# Fitting a nanobody to the ribosomal silencing factor RsfS

How does a binder cover a surface that is part greasy, part acidic and part exposed backbone? Hydrophobic groups favor burial, but charges and backbone amides need partners to replace the water they lose. This site on RsfS from Cystobacterineae presents all three.

The target sequence: MGPAENPAAKALAHRIGNLLVDKKAQDVVILDVRGMTSYADYFVIASAETDRQVSAMAENVQVQLKTGDEPMRPIGTEGFETGQWVLLDYGEVVAHLFLTDLRAHYDLEGLWADASREKLA

The starting nanobody: QVQLQESGGGLVQAGGSLRLSCAASGITISGAVLAWYRQTPGKQRERIAIIIFGGMKLYVDSVKGRFTISRDDAKNTMYLQMNSLIPEDTAVYYCNLDLPIDGTVVEFWGRGTQVTVSS

Modelled complex:
């Protein structure tokens, strides 16, 4: 018996991922962590070479999700001050946006190695 | 056998402070994702504070600036410092631990402690 379906969260994860691809984020990946952690159903993980690029792509995600007929706001954000690891918390979907070296160091993908993985770019 | 035991709840006047503790036994908290949740009757349990990998702390807006999550790995305990309490903070508070083991993450929950903030 697999974990419960959550098509709204899956759609949000893809929307965030596509916005990151549009801003030229590196190695944009969606991890399906349903049933594997308490705090999210999906992680969206991406990186960029500079802190300015990390902050800019994080800002674009927030702007684009606030725009339109059904605006969405994160329930929390962290890391904008440094741009080294920016976290956008949309509840069931959490985006992790890293400087490239920090992504390799923390290796969130290795920690959830059993999660289904989808690479967007 | 893994157990998480919350303590430090109780009745407090608005504007007051409480410190919640969550002591772990049967497991070390080192390397874990640590969180506090709360639940009011008739509502879903909500995540209010979390320490994720690398030590980044995240708070929901309703508690940011008033609550502080922390950990003491030597005592195998996490904490929630709650300042400037308001009646809307009244809830059962739960500690939560997600521990990576061999490419998966195993979750653990405490039994909860009541916090009541009187006006």
């Amino acid at each position: 018996m697999g974990p419960a379906e959550n098509p709204a969260a899956k759609a949000l994860a893809h929307r965030i991922g596509n916005l990151l691809v549009d801003k030229k984020a590196q190695d944009v990946v969606i991890l399906d962590v349903r049933g594997m952690t308490s705090y999210a159903d999906y992680f969206v993980i991406a990186s960029a070479e500079t802190d300015r690029q990390v902050s800019a792509m994080a800002e674009n995600v927030q702007v684009q999700l606030k725009t339109g007929d059904e605006p969405m706001r994160p329930i929390g954000t962290e890391g904008f001050e440094t741009g080294q690891w920016v976290l956008l918390d949309y509840g069931e979907v959490v985006a992790h946006l890293f400087l490239t070296d920090l992504r390799a160091h923390y290796d969130l993908e290795g920690l959830w190695a059993d999660a289904s993985r989808e690479k967007l770019a | 056998q893994v157990q998480l035991q919350e303590s430090g709840g109780g009745l407090v006047q608005a504007g007051g402070s409480l410190r919640l503790s969550c002591a772990a036994s049967g497991i070390t908290i080192s390397g874990a994702v640590l969180a506090w949740y709360r639940q009011t009757p008739g509502k879903q349990r909500e995540r209010i504070a979390i320490i994720i990998f690398g030590g980044m702390k995240l708070y929901v807006d309703s508690v940011k600036g008033r609550f502080t999550i922390s950990r003491d790995d030597a005592k195998n305990t996490m904490y929630l410092q709650m300042n400037s309490l308001i009646p809307e903070d009244t809830a059962v508070y739960y500690c939560n631990l997600d521990l990576p083991i061999d490419g998966t993450v195993v979750e653990f929950w405490g039994r909860g402690t009541q916090v009541t903030v009187s006006s």

Numbering runs sequentially along each chain, without an antibody scheme. Every structure and outcome here is a computer prediction, not a laboratory measurement. Each step mutates the template, meaning the best design so far.

## CDR3 and its neighboring loops

Are G103E and V105T predicted to make binding tighter, looser or the same? About the same. The binder's Glu103 only grazes target Asp114. Thr105 gives up valine's contact with target Trp112 but touches Met36 and hydrogen-bonds to its backbone, possibly an even trade. The template stays.

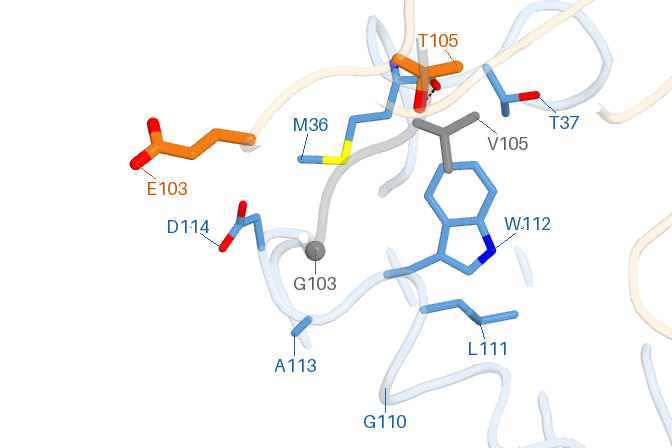
G103E and V105T near target Met36, Trp112 and Asp114, with old side chains gray, new ones orange and target residues blue. Only one of the repeated predictions is pictured each time, with dashes for its possible hydrogen bonds; the text follows the consensus of the predictions, so the two can differ.

Would F53I hurt the binder's grip? No, predicted binding holds steady. Phenylalanine lies against Leu111 and Trp112 on a target helix, while isoleucine meets Leu108 and Leu111. One hydrophobic contact seems to replace another, and the template keeps Phe53.

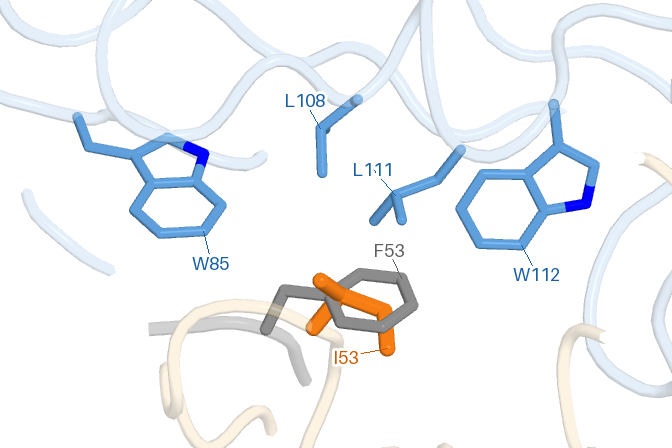
F53I beside target Leu108, Leu111 and Trp112.

Do V33I and D98S weaken binding? No, they are predicted to strengthen it greatly. The binder's residue 33 moves from target Tyr39 to Trp112, while Ser98 surrenders aspartate's hydrogen bonds to target Thr37 and Ser38. Binder Asn96 also loses its bond to Ser38.

In exchange, binder Tyr37 and Glu107 settle against Ser38, and binder Thr104 forms a backbone hydrogen bond with target Leu111. The loop may simply sit better, though neither mutation can be credited alone. Both enter the template.

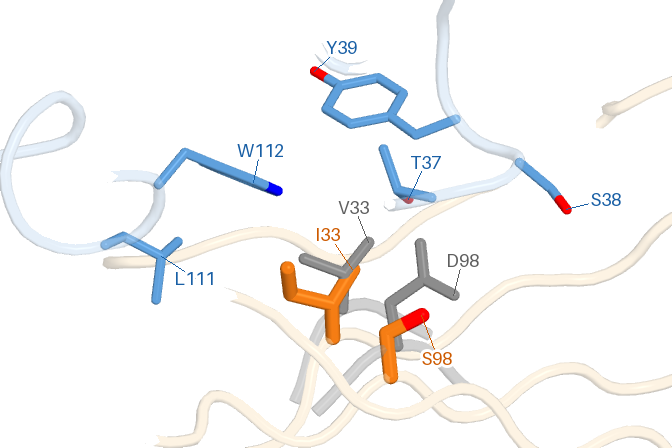
V33I and D98S with target Thr37, Ser38, Tyr39 and Trp112.

Do F53L and V105N leave affinity intact? No, predicted affinity drops. The binder's Leu53 keeps target Leu108 and Leu111 but misses Trp85 and Trp112, which phenylalanine reaches in this template. Asn105 bonds to the backbone of target Met36, yet binder Thr104 loses its backbone bond. Either loss could matter, and neither mutation is kept.

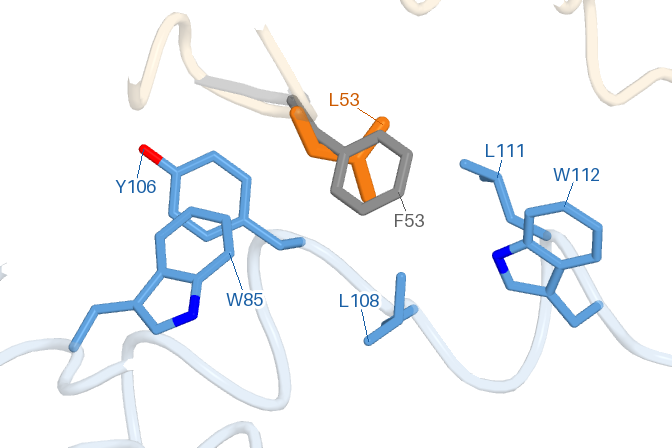
F53L among target Trp85, Leu108, Leu111 and Trp112.

## The CDR3 backbone and the CDR2 face

What is the verdict on Y59P with G103T? Much looser predicted binding. In the template, binder Gly103 bonds backbone to backbone with target Ala113 and Asp114. Threonine keeps the Asp114 link, but the backbone bonds to Ala113 and from binder Thr104 to Leu111 disappear. Binder position 59 hardly meets the target either way, although proline could strain its strand.

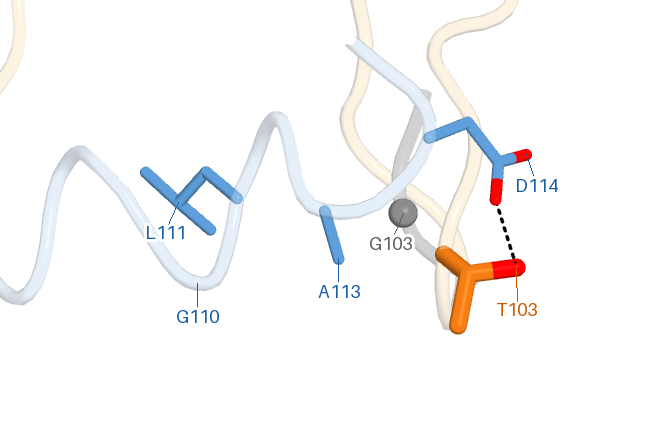
G103T near target Leu111, Ala113 and Asp114.

Would I52W loosen the grip? No, it is expected to stay about the same. The binder's isoleucine touches target Tyr39 and Trp85. Tryptophan keeps Trp85 and exchanges Tyr39 for His96 and Trp112. There is apparently room for a large ring, but no clear reward, so Ile52 stays.

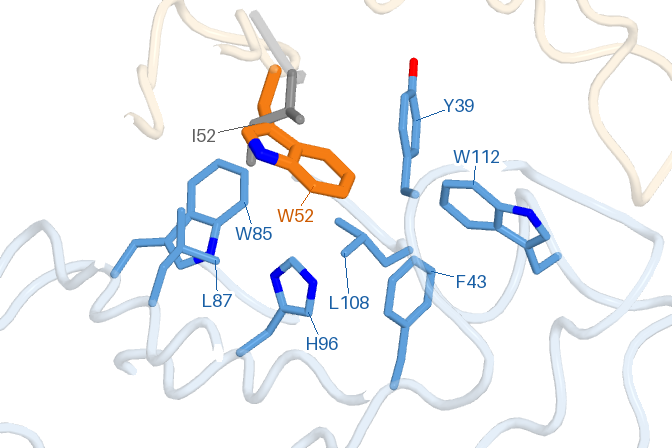
I52W among target Tyr39, Trp85, His96 and Trp112.

Do F53Y and P100L weaken binding? Yes, according to the prediction. The binder's Tyr53 reaches target Tyr106 but leaves both tryptophans, while Leu100 touches target Leu111 as proline does. Binder Gly103 and Thr104 lose their backbone bonds to the target, perhaps because proline's rigid ring helps shape the loop.

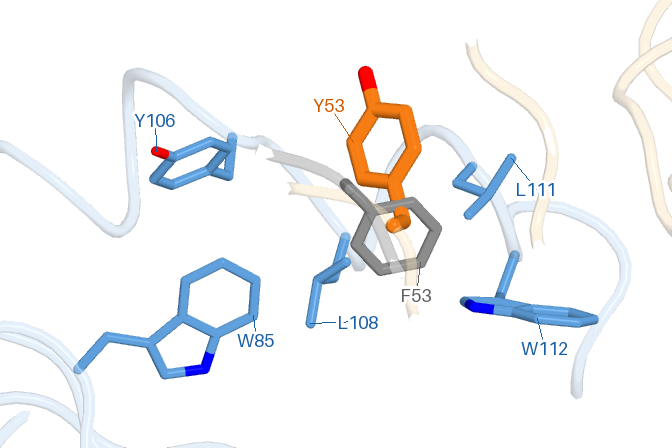
F53Y beside target Trp85, Tyr106, Leu108 and Leu111.

Does affinity survive I52F and L58E? No, predicted affinity falls sharply. The binder's Phe52 adds contacts with target Leu87 and His96, but Glu58 puts a negative charge beside target Asp89 and Glu78. Binder Arg47, Gly103 and Thr104 also lose hydrogen bonds. Since position 52 tolerates tryptophan, charge repulsion is the likelier cause.

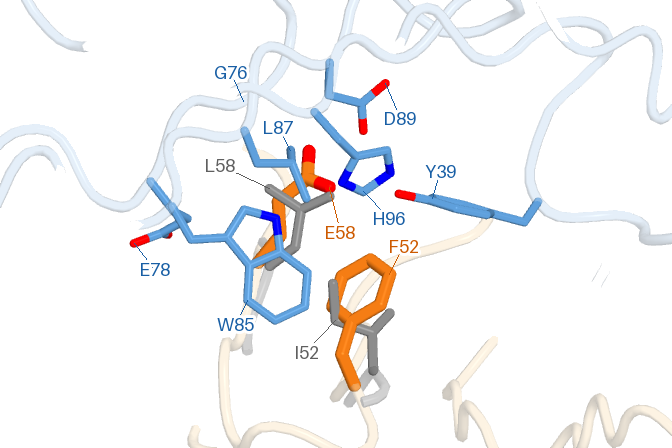
I52F and L58E with target Tyr39, Glu78, Leu87 and Asp89.

Tighter, looser or the same with I50R and G103L? Far looser in the prediction, which finds no reliable placement for the binder. In the template, Ile50 rests against target Tyr39 and Gly103 pairs with the target's backbone. A charge at the first site or bulk at the second could be disruptive, but there are no dependable new contacts to consult.

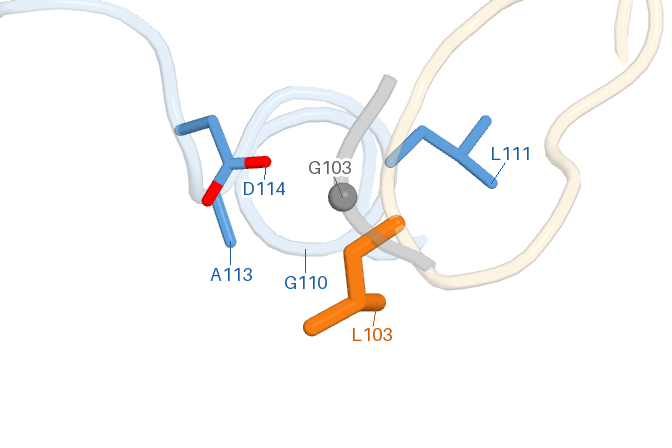
G103L near target Leu111, Ala113 and Asp114.

Would K57R and G103N hurt the grip? Yes, modelled binding weakens. Binder position 57 only skims target Glu78 with either side chain. Asn103 loses glycine's backbone bonds to target Ala113 and Asp114, and neighboring Thr104 loses its bond too, which points toward the CDR3 mutation. The template is still the V33I, D98S design.

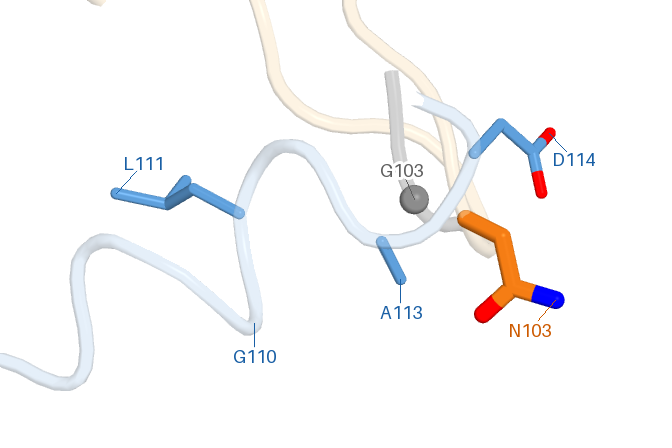
G103N beside target Leu111, Ala113 and Asp114.

## The target's Thr37 loop and the surfaces around it

Does S98N weaken binding? No, it strengthens predicted binding. The binder's serine scarcely reaches target Thr37, whereas the longer asparagine hydrogen-bonds to it. This mutation comes alone, so the gain belongs to it, probably because a neutral amide spans the gap. Asn98 joins the template.

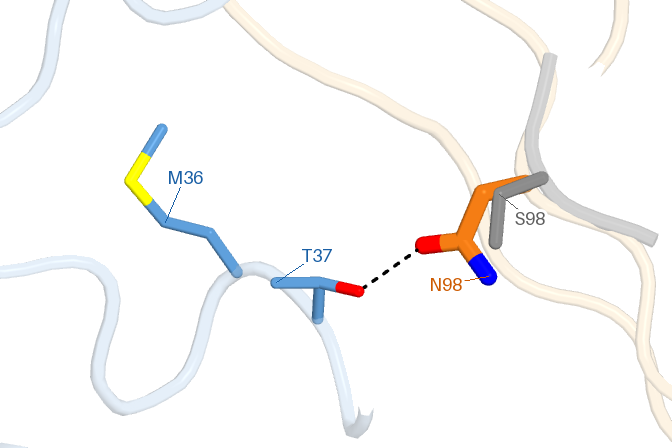
S98N next to target Met36 and Thr37.

Does G103R leave affinity intact? No, computed affinity drops. Arginine might seem a natural partner for target Asp114, but it makes only glancing contact, and the backbone bonds of binder residues 103 and 104 vanish.

This isolates position 103. Glycine can adopt backbone angles that other residues resist, which may permit the close pairing. Glutamate is tolerated, alongside V105T, in the starting design, where that pairing has not yet formed.

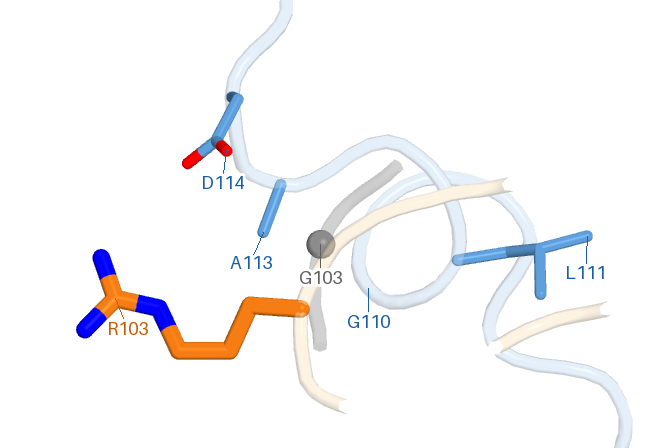
G103R near target Leu111, Ala113 and Asp114.

Which way do I50P and E107L move binding? Toward a much looser predicted fit. The binder's Pro50 loses hold of target Tyr39 and may distort its own strand. Leu107 still touches target Thr37 and Ser38, but its side chain cannot make glutamate's hydrogen bonds to Ser38. Binder Tyr37 and Asn96 bond there instead, apparently without making up the loss.

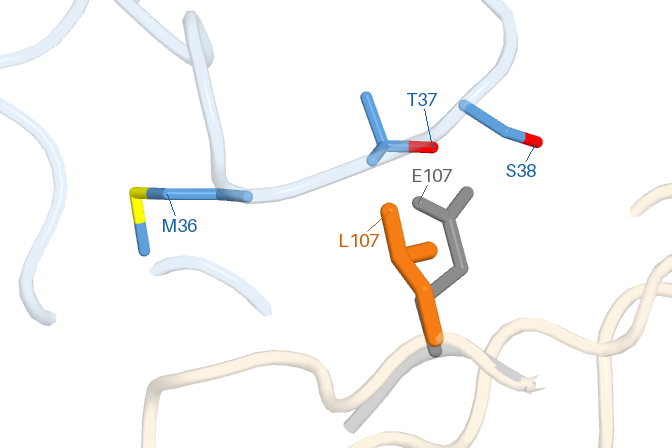
E107L beside target Met36, Thr37 and Ser38.

Would I50W and F53L hurt the grip? Yes, the predicted loss is large. The binder's Trp50 still meets target Tyr39, and Leu53 touches target Leu111. However, binder Ile33 and Ala35 now meet Tyr39, while Ile52 loses both Tyr39 and Leu87. The bulky indole may be forcing a rearrangement, though the pair's effects cannot be separated.

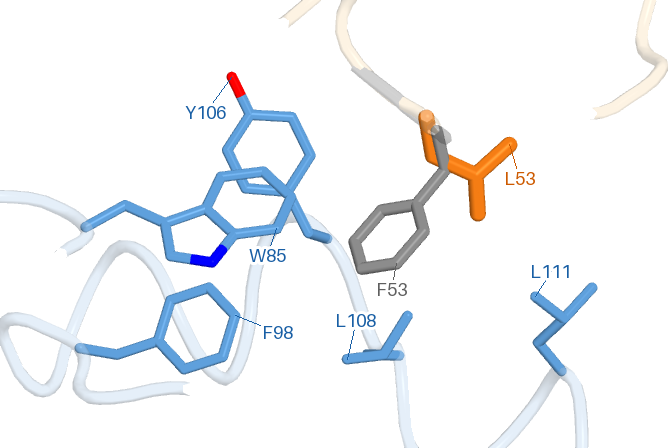
F53L with target Trp85, Tyr106, Leu108 and Leu111.

Do L58R and D102I weaken binding? Yes, predicted binding is far weaker, and the binder's position becomes uncertain. In this template, Leu58 lies across target Thr77, Leu87 and Asp89, while binder Asp102 only brushes target Asp114. Arginine might complement the nearby acids, but it replaces a compact hydrophobic contact. Without a trustworthy structure, the cause stays open.

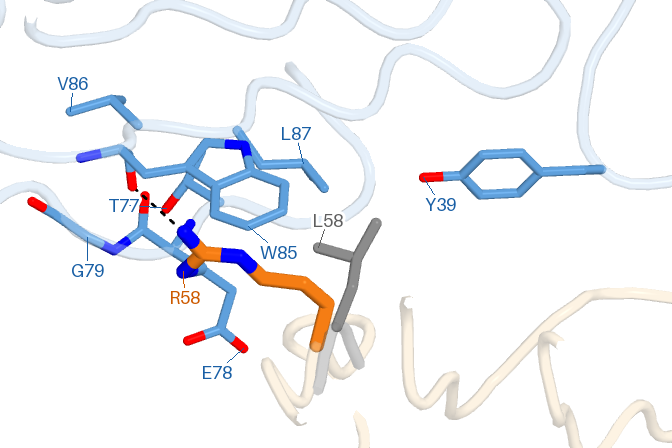
L58R near target Thr77, Glu78 and Leu87.

Is affinity preserved with I50N and N98D? No, predicted affinity plunges. The binder's Asp98 hydrogen-bonds to target Thr37 and Ser38, as in the starting design, but Asn50 nearly lets go of target Tyr39. Binder Thr104 again lacks its backbone bond. Extra hydrogen bonds in one spot do not seem to offset these losses, and the S98N template stands.

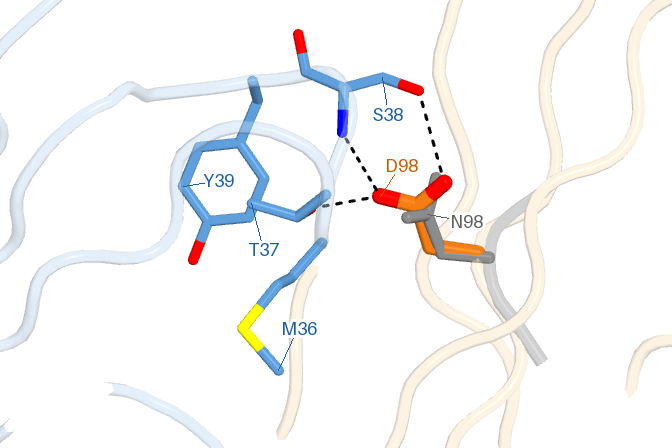
N98D beside target Thr37, Ser38 and Tyr39.

## CDR2 between the target's helix and sheet

What is the verdict on F53K and K57I? Tighter predicted binding. In this template, the binder's Phe53 makes only light contact with the target. Lysine lays its hydrocarbon stem along target Leu108 and hydrogen-bonds to the backbone of Tyr106, suiting a patch that is both greasy and polar.

Binder Ile57 remains peripheral, near target Glu78. The contacts point to Lys53, although it is never tested alone. Both mutations enter the template.

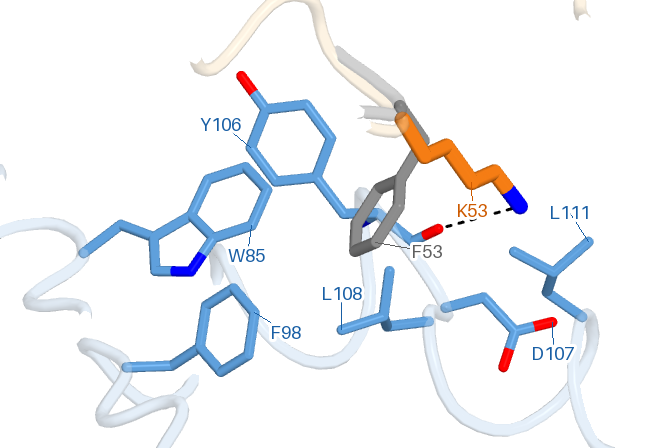
F53K near target Tyr106, Asp107 and Leu108.

Would I52G and I57T hurt the grip? Yes, modelled binding weakens. Glycine removes the binder side chain that touches target Tyr39 and Trp85, and binder Lys53 loses its hydrogen bond. Binder Ile33 and Asn98 pick up contact with Tyr39, while Thr57 stays marginal. The vacated space is the likelier problem, and neither mutation is kept.

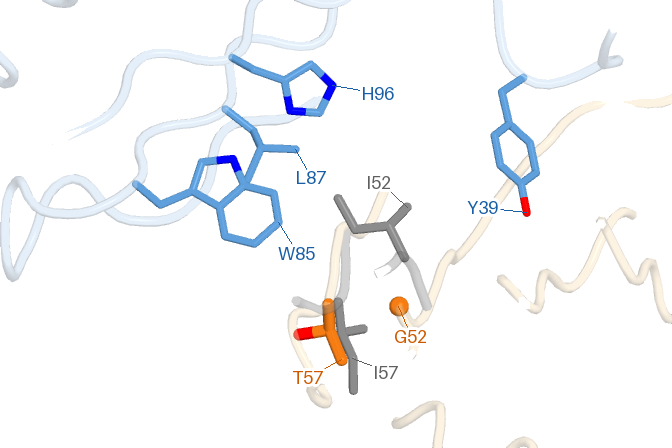
I52G and I57T with target Tyr39, Trp85 and Leu87.

## What the RsfS surface asks of a binder

The best design carries V33I, F53K, K57I and D98N. It is predicted to bind far better than the start, with a confidently modelled interface.

Its sequence: QVQLQESGGGLVQAGGSLRLSCAASGITISGAILAWYRQTPGKQRERIAIIIKGGMILYVDSVKGRFTISRDDAKNTMYLQMNSLIPEDTAVYYCNLNLPIDGTVVEFWGRGTQVTVSS

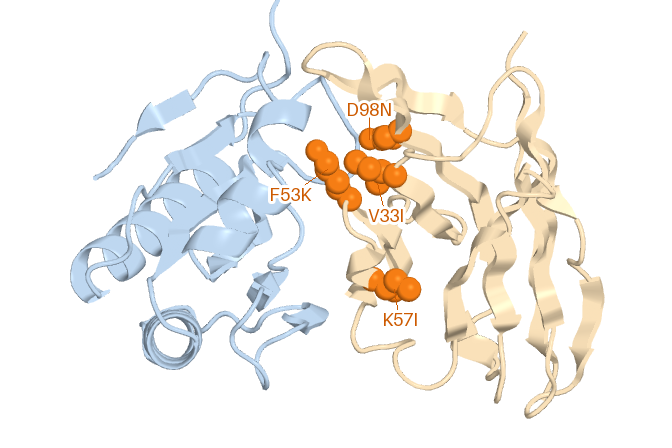
The final complex, with the target pale blue, the binder pale orange and side chains that differ from the start as orange spheres.

The predictions favor hydrophobic side chains over the target's Tyr39, Trp85 and Leu87, supplied by binder Ile50, Ile52, Met56 and Leu58. Position 52 accepts a large ring. Every replacement at 50 or 58 fares badly, though always alongside another mutation. Binder Arg47 and Lys64, never varied, form salt bridges with target Asp89 and Glu78.

Along the target's helix, the predictions favor binder Ile33, Pro100 and Val105 against Leu111 and Trp112, with Lys53 reaching the backbone of Tyr106. They also favor glycine at binder position 103, which lets it and Thr104 pair with the target's backbone. At target Thr37 and Ser38, they favor polar partners: a neutral amide at binder position 98 and glutamate at 107.

The changes to avoid, on this computed evidence, are adding a side chain at 103, removing the one at 52, putting charge at 58 or disturbing Ile50. A new contact seldom pays when the CDR3 backbone loses its hold on the target.